Biochemist: The target is a DUF3243 domain-containing protein from Clostridia: MPDQEKEWEQWKDSLSMVVSLGGKLGFEEKTMNNIAFRLGNWLAAHVDPMNREQRVIKELWDVAGEDERRVLAALITRMVSDGRRQEDMVH

The starting antibody Fv, numbered sequentially along each chain, is: VH: QITLKESGPTLVKPTQTLTLTCTFSGFSLDILFILNSWIRQPPGKALEWLASIDGGDNKIYNPSLKSRLTVTKDTSKNQVVLTMTNMDPVDTATYYCARIIYLIIVYWGQGTLVTVSS VL: DIQMTQSPSSLSTSVGDRVTITCRASQDIDTYLAWYQQKPGKAPKLLIYDADSLMSGVASRFSGSGSGTDFTFTISSLQPEDVATYFCQQDYDDPYTFGQGTKLEIK

Predicted starting complex, target first:
């Protein structure tokens, strides 16, 4: 139980780092959202879910249409873009 | 600051196995969703993507070369290693390591020329 | 595999001229195309991503356009430091593939 919670937090930390790096590279928010959608498609095709949270996201992604996937990607990006989390990842 | 440096032999005989190492600085190899990749360029020809590995050890290979390629990482040394078997003179190329962020190739190593000849 | 076909293969023109290079994909790749500059003996440098978005720090004389299968890269006014090989790359699907390049020279 604690290991699954830490694994989910580590997953979010990794994604937060990717978002932070995109921002440092000068990618606009529109571009980052579009790329987040593409990253979601890549993950669904190449990465098996490691925990319950990732499995739920993948199952939602698999049944979603394109517009719904873009919304889901934007929500996940916003979820991991907490200032506290991104600040910790930079250090 | 993020840097990538390729290392390994510059001359390999036909049928031998090539092992190339990419050493990363200023960045962790444990970050999921970032692809550490190998790309080659034969003299005067187009670049060709070979293989990628992410922080979770997920690997993807160019299907035309998959039987000859192995990509691995050693996070304690911050290194990504490419192994390519049964080398042939047509495999002579500059080999680059690269890092893909947001599915875009953003960081490139300086490249290492590998010549395959008798 | 998605094939990327670039034209012309080489181009010789004068400082100040407009340069146009095209890239055609063998299937619809939306806007998932990047343009690179490569000088002799150097690694490629990313100039444009997502077909038309300029990387930070890249001069505004560089631009890109297109979607689907037909893409264009433009240098509005050629400068001496722009002598290089330019190539496109699709990042729509693996295997990620590259155009064969356009060698740009100054007369």
């Amino acid at each position: 139980m604690p290991d699954q919670e830490k694994e989910w937090e580590q997953w979010k930390d990794s994604l937060s780092m990717v978002v932070s790096l995109g921002g440092k590279l000068g990618f606009e928010e529109k571009t980052m959202n579009n790329i987040a959608f593409r990253l979601g498609n890549w993950l669904a095709a190449h990465v098996d879910p490691m925990n319950r949270e990732q499995r739920v996201i993948k199952e939602l992604w698999d049944v979603a249409g394109e517009d719904e996937r873009r919304v889901l990607a934007a929500l996940i990006t916003r979820m991991v873009s907490d200032g506290r989390r991104q600040e910790d990842m930079v250090h | 600051q993020i840097t990538l440096k390729e290392s390994g032999p510059t001359l390999v005989k036909p049928t031998q196995t090539l092992t190339l190492t990419c050493t990363f600085s200023g960045f962790s190899l444990d970050i999921l969703f970032i692809l550490n990749s190998w790309i080659r360029q034969p003299p005067g020809k187009a670049l060709e993507w070979l293989a990628s590995i992410d922080g979770g050890d997920n690997k993807i290979y160019n299907p035309s070369l998959k039987s000859r390629l192995t990509v691995t990482k050693d996070t304690s040394k911050n290194q990504v290693v490419l192994t390519m078997t049964n080398m042939d003179p047509v495999d002579t190329a500059t080999y680059y390591c690269a890092r893909i962020i947001y599915l875009i190739i953003v960081y490139w190593g300086q490249g290492t020329l590998v010549t395959v000849s008798s | 595999d998605i094939q990327m076909t670039q034209s012309p293969s080489s181009l010789s023109t004068s400082v100040g001229d407009r340069v146009t290079i095209t890239c055609r994909a063998s299937q619809d790749i939306d806007t998932y195309l990047a343009w690179y500059q490569q000088k002799p003996g150097k690694a490629p440098k990313l100039l444009i991503y997502d077909a038309d978005s300029l990387m930070s720090g890249v001069a505004s004389r560089f631009s890109g356009s297109g979607s689907g299968t037909d893409f264009t890269f433009t240098i509005s006014s050629l400068q001496p430091e722009d002598v290089a090989t330019y190539f496109c790359q699709q990042d729509y699907d693996d295997p990620y593939t590259f155009g064969q390049g356009t060698k740009l020279e100054i007369k």

Structural biologist: Every structure here is predicted, and every binding outcome is inferred from those models rather than measured.

Biochemist: What happens with VH p.Leu35Phe + p.Ile101Leu + p.Tyr102Arg?

Structural biologist: It scores level with the start. VH Phe35 keeps the contact with target Trp42, while VH Leu101 trades target Leu25 for Val18 and Phe27. VH Tyr102 lies in a hydrophobic target patch that includes Val18, Phe27, Met32 and Ile35; arginine moves to target Leu39 and Trp42 instead. Gains and losses may cancel, and the start remains the current lead.

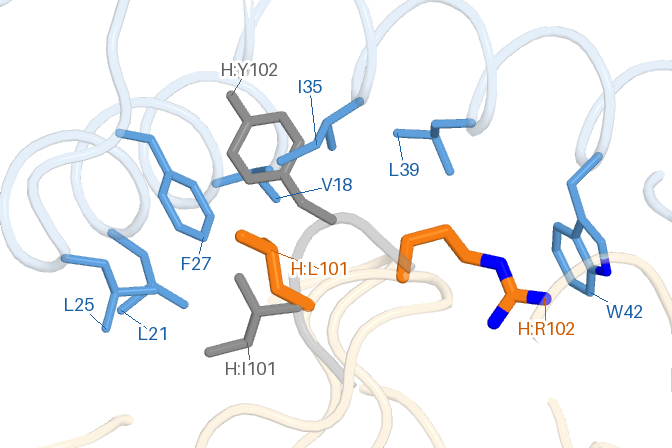
VH p.Tyr102Arg + p.Ile101Leu, with old side chains gray, new ones orange, and target residues including Val18, Phe27 and Trp42 blue. These views use one predicted model apiece and draw its polar contacts as dashes; the text goes by what most predictions agree on, which may be fewer bonds.

Biochemist: And VH p.Tyr102Leu + p.Leu103Ile?

Structural biologist: The prediction is essentially unchanged, so neither is kept. VH Leu102 covers much of the tyrosine's patch but misses target Val19 and Gly22. VH Ile103 stays against target Arg38 and lets go of Trp42.

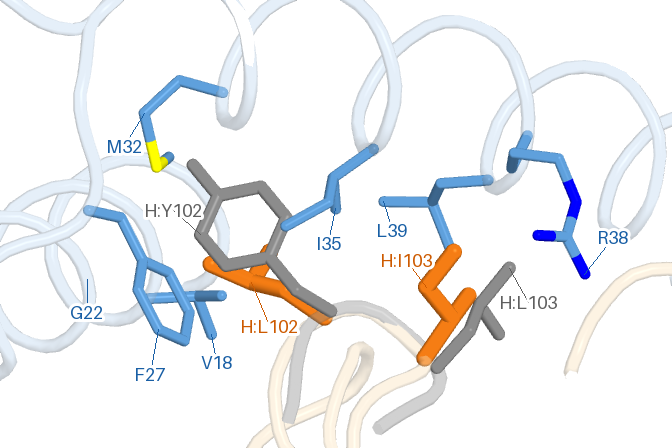
VH p.Tyr102Leu + p.Leu103Ile beside target Val18, Phe27, Ile35 and Arg38.

Biochemist: How does VH p.Leu35Ile + p.Ile101Tyr fare?

Structural biologist: It scores below the start. Originally VH Leu35 rests on target Trp42, and VH Ile101 on target Leu21 and Leu25. The candidate cannot be placed reliably on the target, so there are no new contacts to explain the drop.

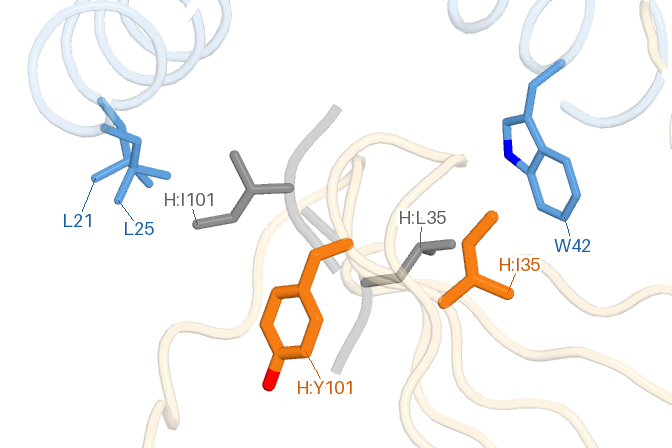
VH p.Ile101Tyr + p.Leu35Ile with target Leu21, Leu25 and Trp42.

Biochemist: What about VH p.Leu32Arg + VH p.Ile101Val + VL p.Asp94Glu?

Structural biologist: This candidate is predicted to bind better and becomes the current lead. Where VH Leu32 leans on target Trp11 and Ser14, arginine forms a salt bridge to target Glu7 and hydrogen-bonds to Ser14. VH Val101 retains target Leu21 and Leu25. The longer VL Glu94 keeps the hydrogen bond to target His46 and adds one to Trp42. The new polar contacts plausibly help, though no mutation can take sole credit.

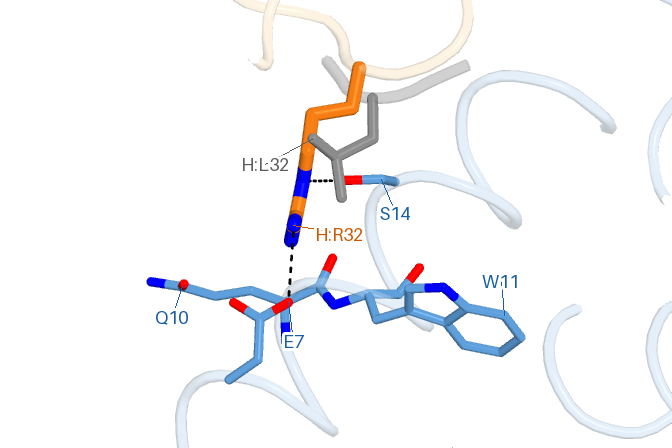
VH p.Leu32Arg near target Glu7, Gln10, Trp11 and Ser14.

Biochemist: What does VL p.Tyr49Thr do?

Structural biologist: It comes out about even, and tyrosine stays. This framework residue lies against target Phe27 and Thr31 and hydrogen-bonds to the Glu28 backbone. Threonine hardly reaches that surface, but new contacts, such as VL Ser53 with target Thr31, may compensate.

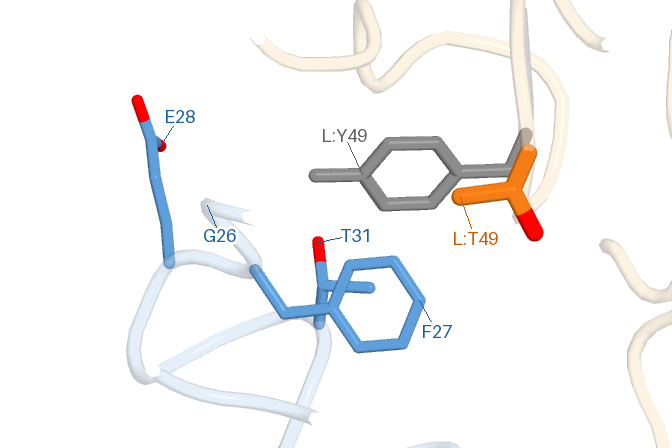
VL p.Tyr49Thr beside target Phe27, Glu28 and Thr31.

Biochemist: And VH p.Ile60Val + p.Tyr107Arg?

Structural biologist: The pair scores far above the current lead and is carried forward. In CDR-H2, VH Val60 touches target Trp42 and His46 just as isoleucine does. VH Tyr107 only grazes target Leu25, and arginine there finds no lasting partner, so these contacts do not explain the gain. It may be indirect: VH Asp54 now meets target Trp42, VH Leu103 reaches target Leu39, and VL Tyr32 bonds to the backbone of target Asn34.

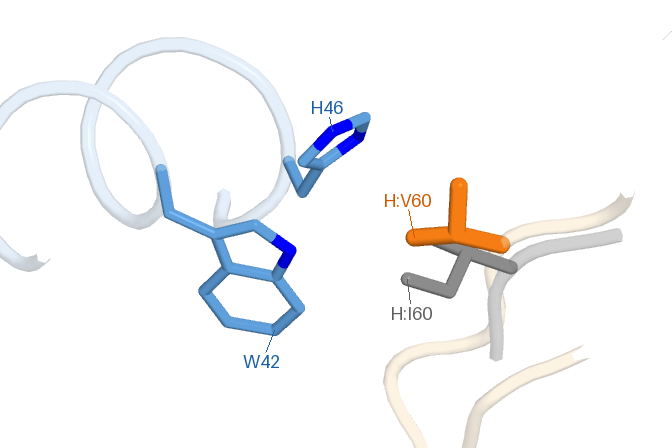
VH p.Ile60Val with target Trp42 and His46.

Biochemist: How about VL p.Asp91Tyr?

Structural biologist: Predicted binding is about the same, so the current lead stands. VL Asp91 has a backbone hydrogen bond with target Arg38, whereas tyrosine merely brushes target Ile35. Neighbouring VL Tyr92 settles against target Arg38, perhaps offsetting the loss.

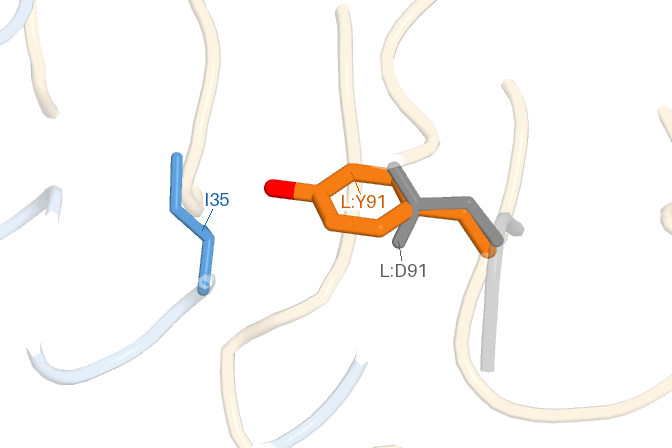
VL p.Asp91Tyr near target Ile35.

Biochemist: What follows from VH p.Val106Thr?

Structural biologist: It comes out far behind in the prediction. This CDR-H3 valine sits on target Leu25 and Phe27, while threonine holds no consistent contact. Their shapes are similar, which suggests that a hydroxyl in place of a methyl suits this greasy surface poorly.

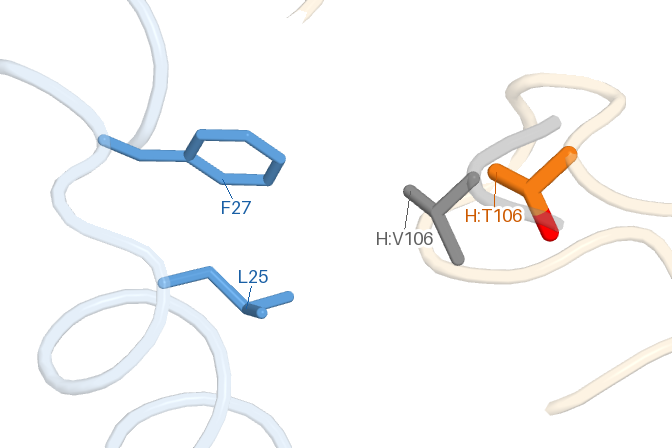
VH p.Val106Thr beside target Leu25 and Phe27.

Biochemist: And VH p.Tyr102Ile?

Structural biologist: That is predicted to bind worse. Isoleucine keeps target Val18, Phe27, Met32 and Ile35 but loses Val19, Gly22, Ala36 and Leu39, and VL hydrogen bonds to target Asn34 also disappear. Reduced coverage may be the cost. However, the earlier candidates carrying leucine or arginine here hold level, so the ring's value may depend on its surroundings.

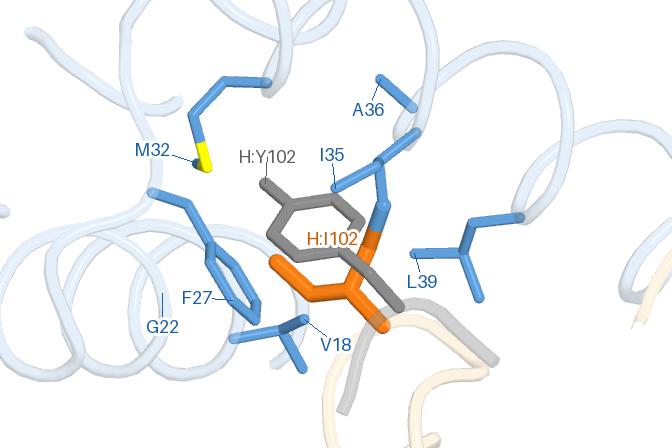
VH p.Tyr102Ile among target Val18, Gly22, Phe27, Met32, Ile35 and Leu39.

Biochemist: Where does VH p.Arg32Lys land?

Structural biologist: Far below the current lead. Lysine preserves the salt bridge to target Glu7 but lacks arginine's hydrogen bonds to target Ser14 and the Gln10 backbone. Charge alone seems insufficient, probably because arginine's broad guanidinium group can engage several partners along this helix.

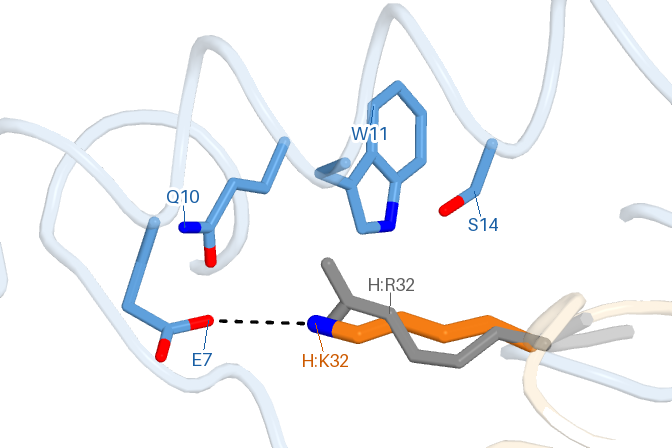
VH p.Arg32Lys with target Glu7, Gln10 and Ser14.

Biochemist: What about VH p.Arg32Leu + p.Leu103Gly?

Structural biologist: This candidate is predicted to bind much worse. Leucine cannot reproduce arginine's side-chain bonds to target Glu7, Gln10 and Ser14, and glycine removes the side chain lying on target Arg38, Leu39 and Trp42. Either could matter, but the modelled placement is too uncertain to show new contacts.

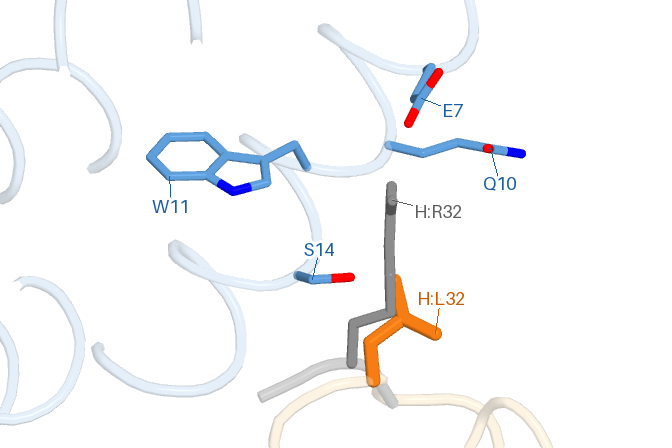
VH p.Arg32Leu near target Glu7, Gln10, Trp11 and Ser14.

Biochemist: And VH p.Leu103Val by itself?

Structural biologist: It scores far below the current lead. Valine retains target Arg38 but loses Leu39 and Trp42, despite a new salt bridge from VL Asp50 to target Arg38. Shorter reach is a plausible cause. The earlier isoleucine candidate loses target Trp42 without penalty, but its parent has no contact from this position to Leu39 to give up.

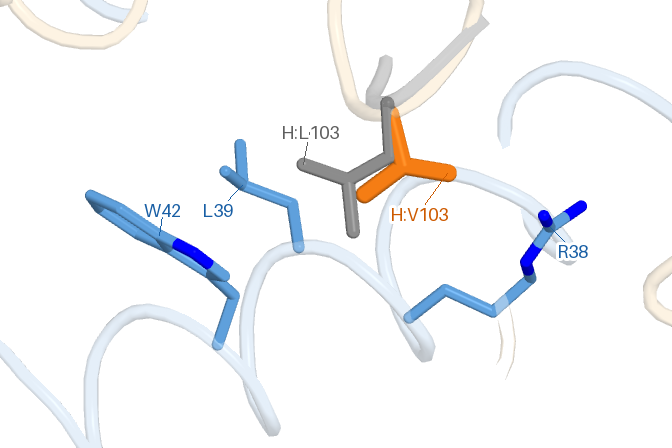
VH p.Leu103Val beside target Arg38, Leu39 and Trp42.

Biochemist: How does VL p.Tyr32Phe fare?

Structural biologist: It comes out ahead in the prediction and becomes the current lead. The CDR-L1 ring still rests on target Asn34, Phe37 and Arg38, although its hydrogen bonds to target Asn34 and Arg70 are gone. The contacts alone do not explain the improvement; possibly those bonds fail to repay the cost of stripping water from the hydroxyl.

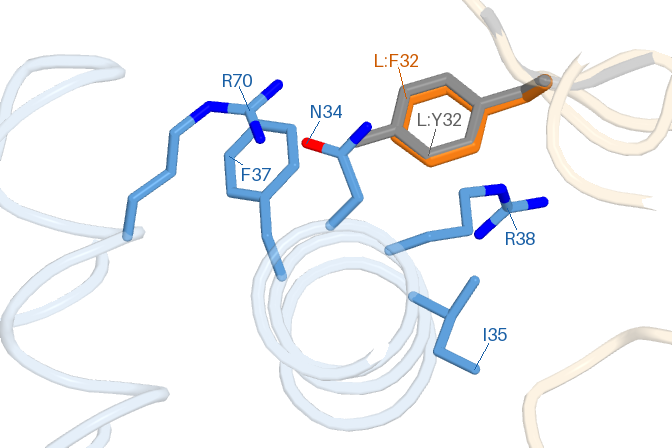
VL p.Tyr32Phe with target Asn34, Phe37, Arg38 and Arg70.

Biochemist: What happens with VH p.Ile34Met + VL p.Ser53Leu?

Structural biologist: The prediction puts it far behind. VH Met34 touches target Val18 and Leu21, as isoleucine does, while VL Leu53 gives up serine's hydrogen bond to target Thr31. VH Arg32 also loses its bonds to target Gln10 and Ser14. These losses may outweigh contacts gained elsewhere, but neither mutation can be singled out.

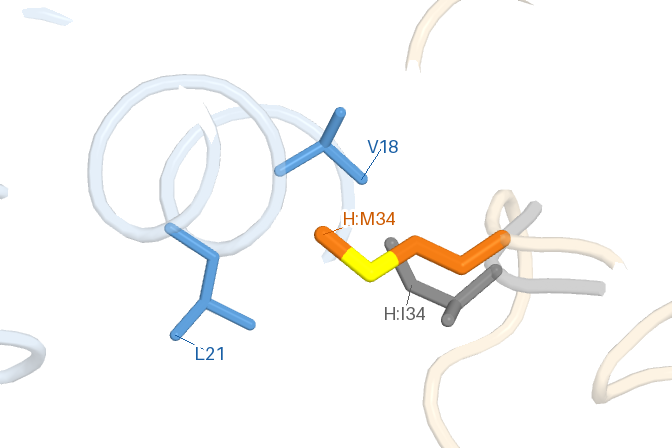
VH p.Ile34Met beside target Val18 and Leu21.

Biochemist: And VH p.Val60His + p.Val101Leu?

Structural biologist: Much worse binding is predicted. VH His60 keeps target Trp42 but loses His46. VH Leu101 stays on target Leu21 while shifting from Leu25 and Phe27 to Val18. VH Arg32 again loses its hydrogen bonds, so the larger side chains may together alter how the Fv sits.

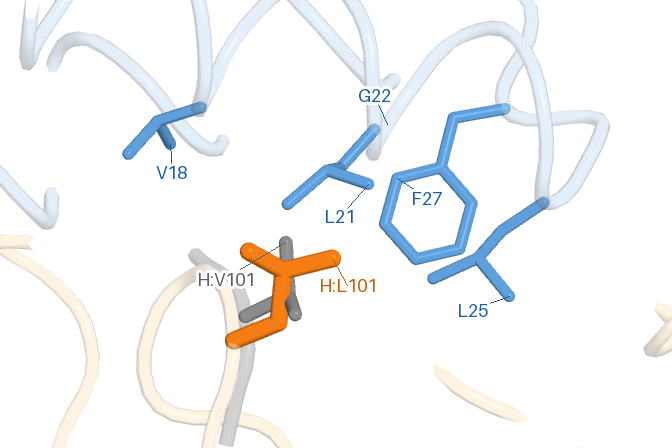
VH p.Val101Leu among target Val18, Leu21, Leu25 and Phe27.

Biochemist: What about VH p.Val101Ile + VH p.Leu103Phe + VL p.Phe32Tyr?

Structural biologist: That combination scores far below the current lead. VH Ile101 keeps only target Leu25, and VL Tyr32 only target Arg38, while VH Phe103 retains leucine's partners. VH Tyr102 gains hydrogen bonds to the target backbone, but VH Arg32 loses its own. Restoring VL Tyr32 probably contributes, given the earlier single mutation, though the other shares are unclear.

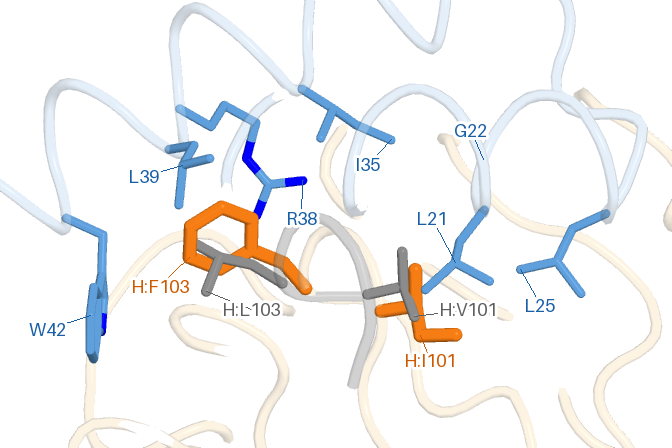
VH p.Leu103Phe + p.Val101Ile with target Leu21, Leu25, Arg38, Leu39 and Trp42.

Biochemist: Which candidate is best overall?

Structural biologist: The one carrying VH p.Leu32Arg + p.Ile60Val + p.Ile101Val + p.Tyr107Arg and VL p.Tyr32Phe + p.Asp94Glu. It is predicted to bind far better than the start, with a confidently modelled interface. Its sequence is: VH: QITLKESGPTLVKPTQTLTLTCTFSGFSLDIRFILNSWIRQPPGKALEWLASIDGGDNKVYNPSLKSRLTVTKDTSKNQVVLTMTNMDPVDTATYYCARIVYLIIVRWGQGTLVTVSS VL: DIQMTQSPSSLSTSVGDRVTITCRASQDIDTFLAWYQQKPGKAPKLLIYDADSLMSGVASRFSGSGSGTDFTFTISSLQPEDVATYFCQQDYDEPYTFGQGTKLEIK

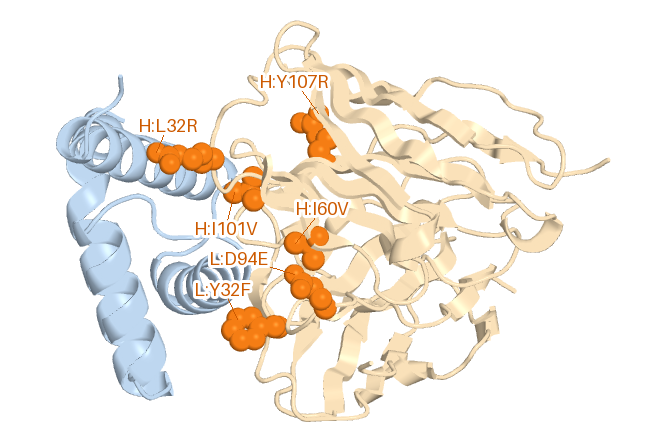
The whole final complex, with the target pale blue, the binder pale orange and side chains that differ from the start as orange spheres.

Biochemist: So what does this target want from a binder?

Structural biologist: The predictions favor a hydrophobic CDR-H3 against the target's helices and its Phe27 loop. That means a broad tyrosine at VH 102, leucine's reach at VH 103 for target Leu39 and Trp42, and nonpolar valine at VH 106 for target Leu25 and Phe27. Compact valines also suit VH 60 and 101, though that evidence comes from combined mutations.

Around this core, they favor arginine at VH 32 for target Glu7, Gln10 and Ser14, and phenylalanine over tyrosine at VL 32. VL Glu94 bonds to target Trp42 and His46, and VH Phe33 covers the surface around target Trp11, but their separate contributions are untested. VL 49 and 91 each tolerate the substitution tried.

Above all, the predictions warn against seemingly conservative swaps that remove hydrogen bonds, shorten reach or add polarity to the core: lysine at VH 32, valine at VH 103 and threonine at VH 106.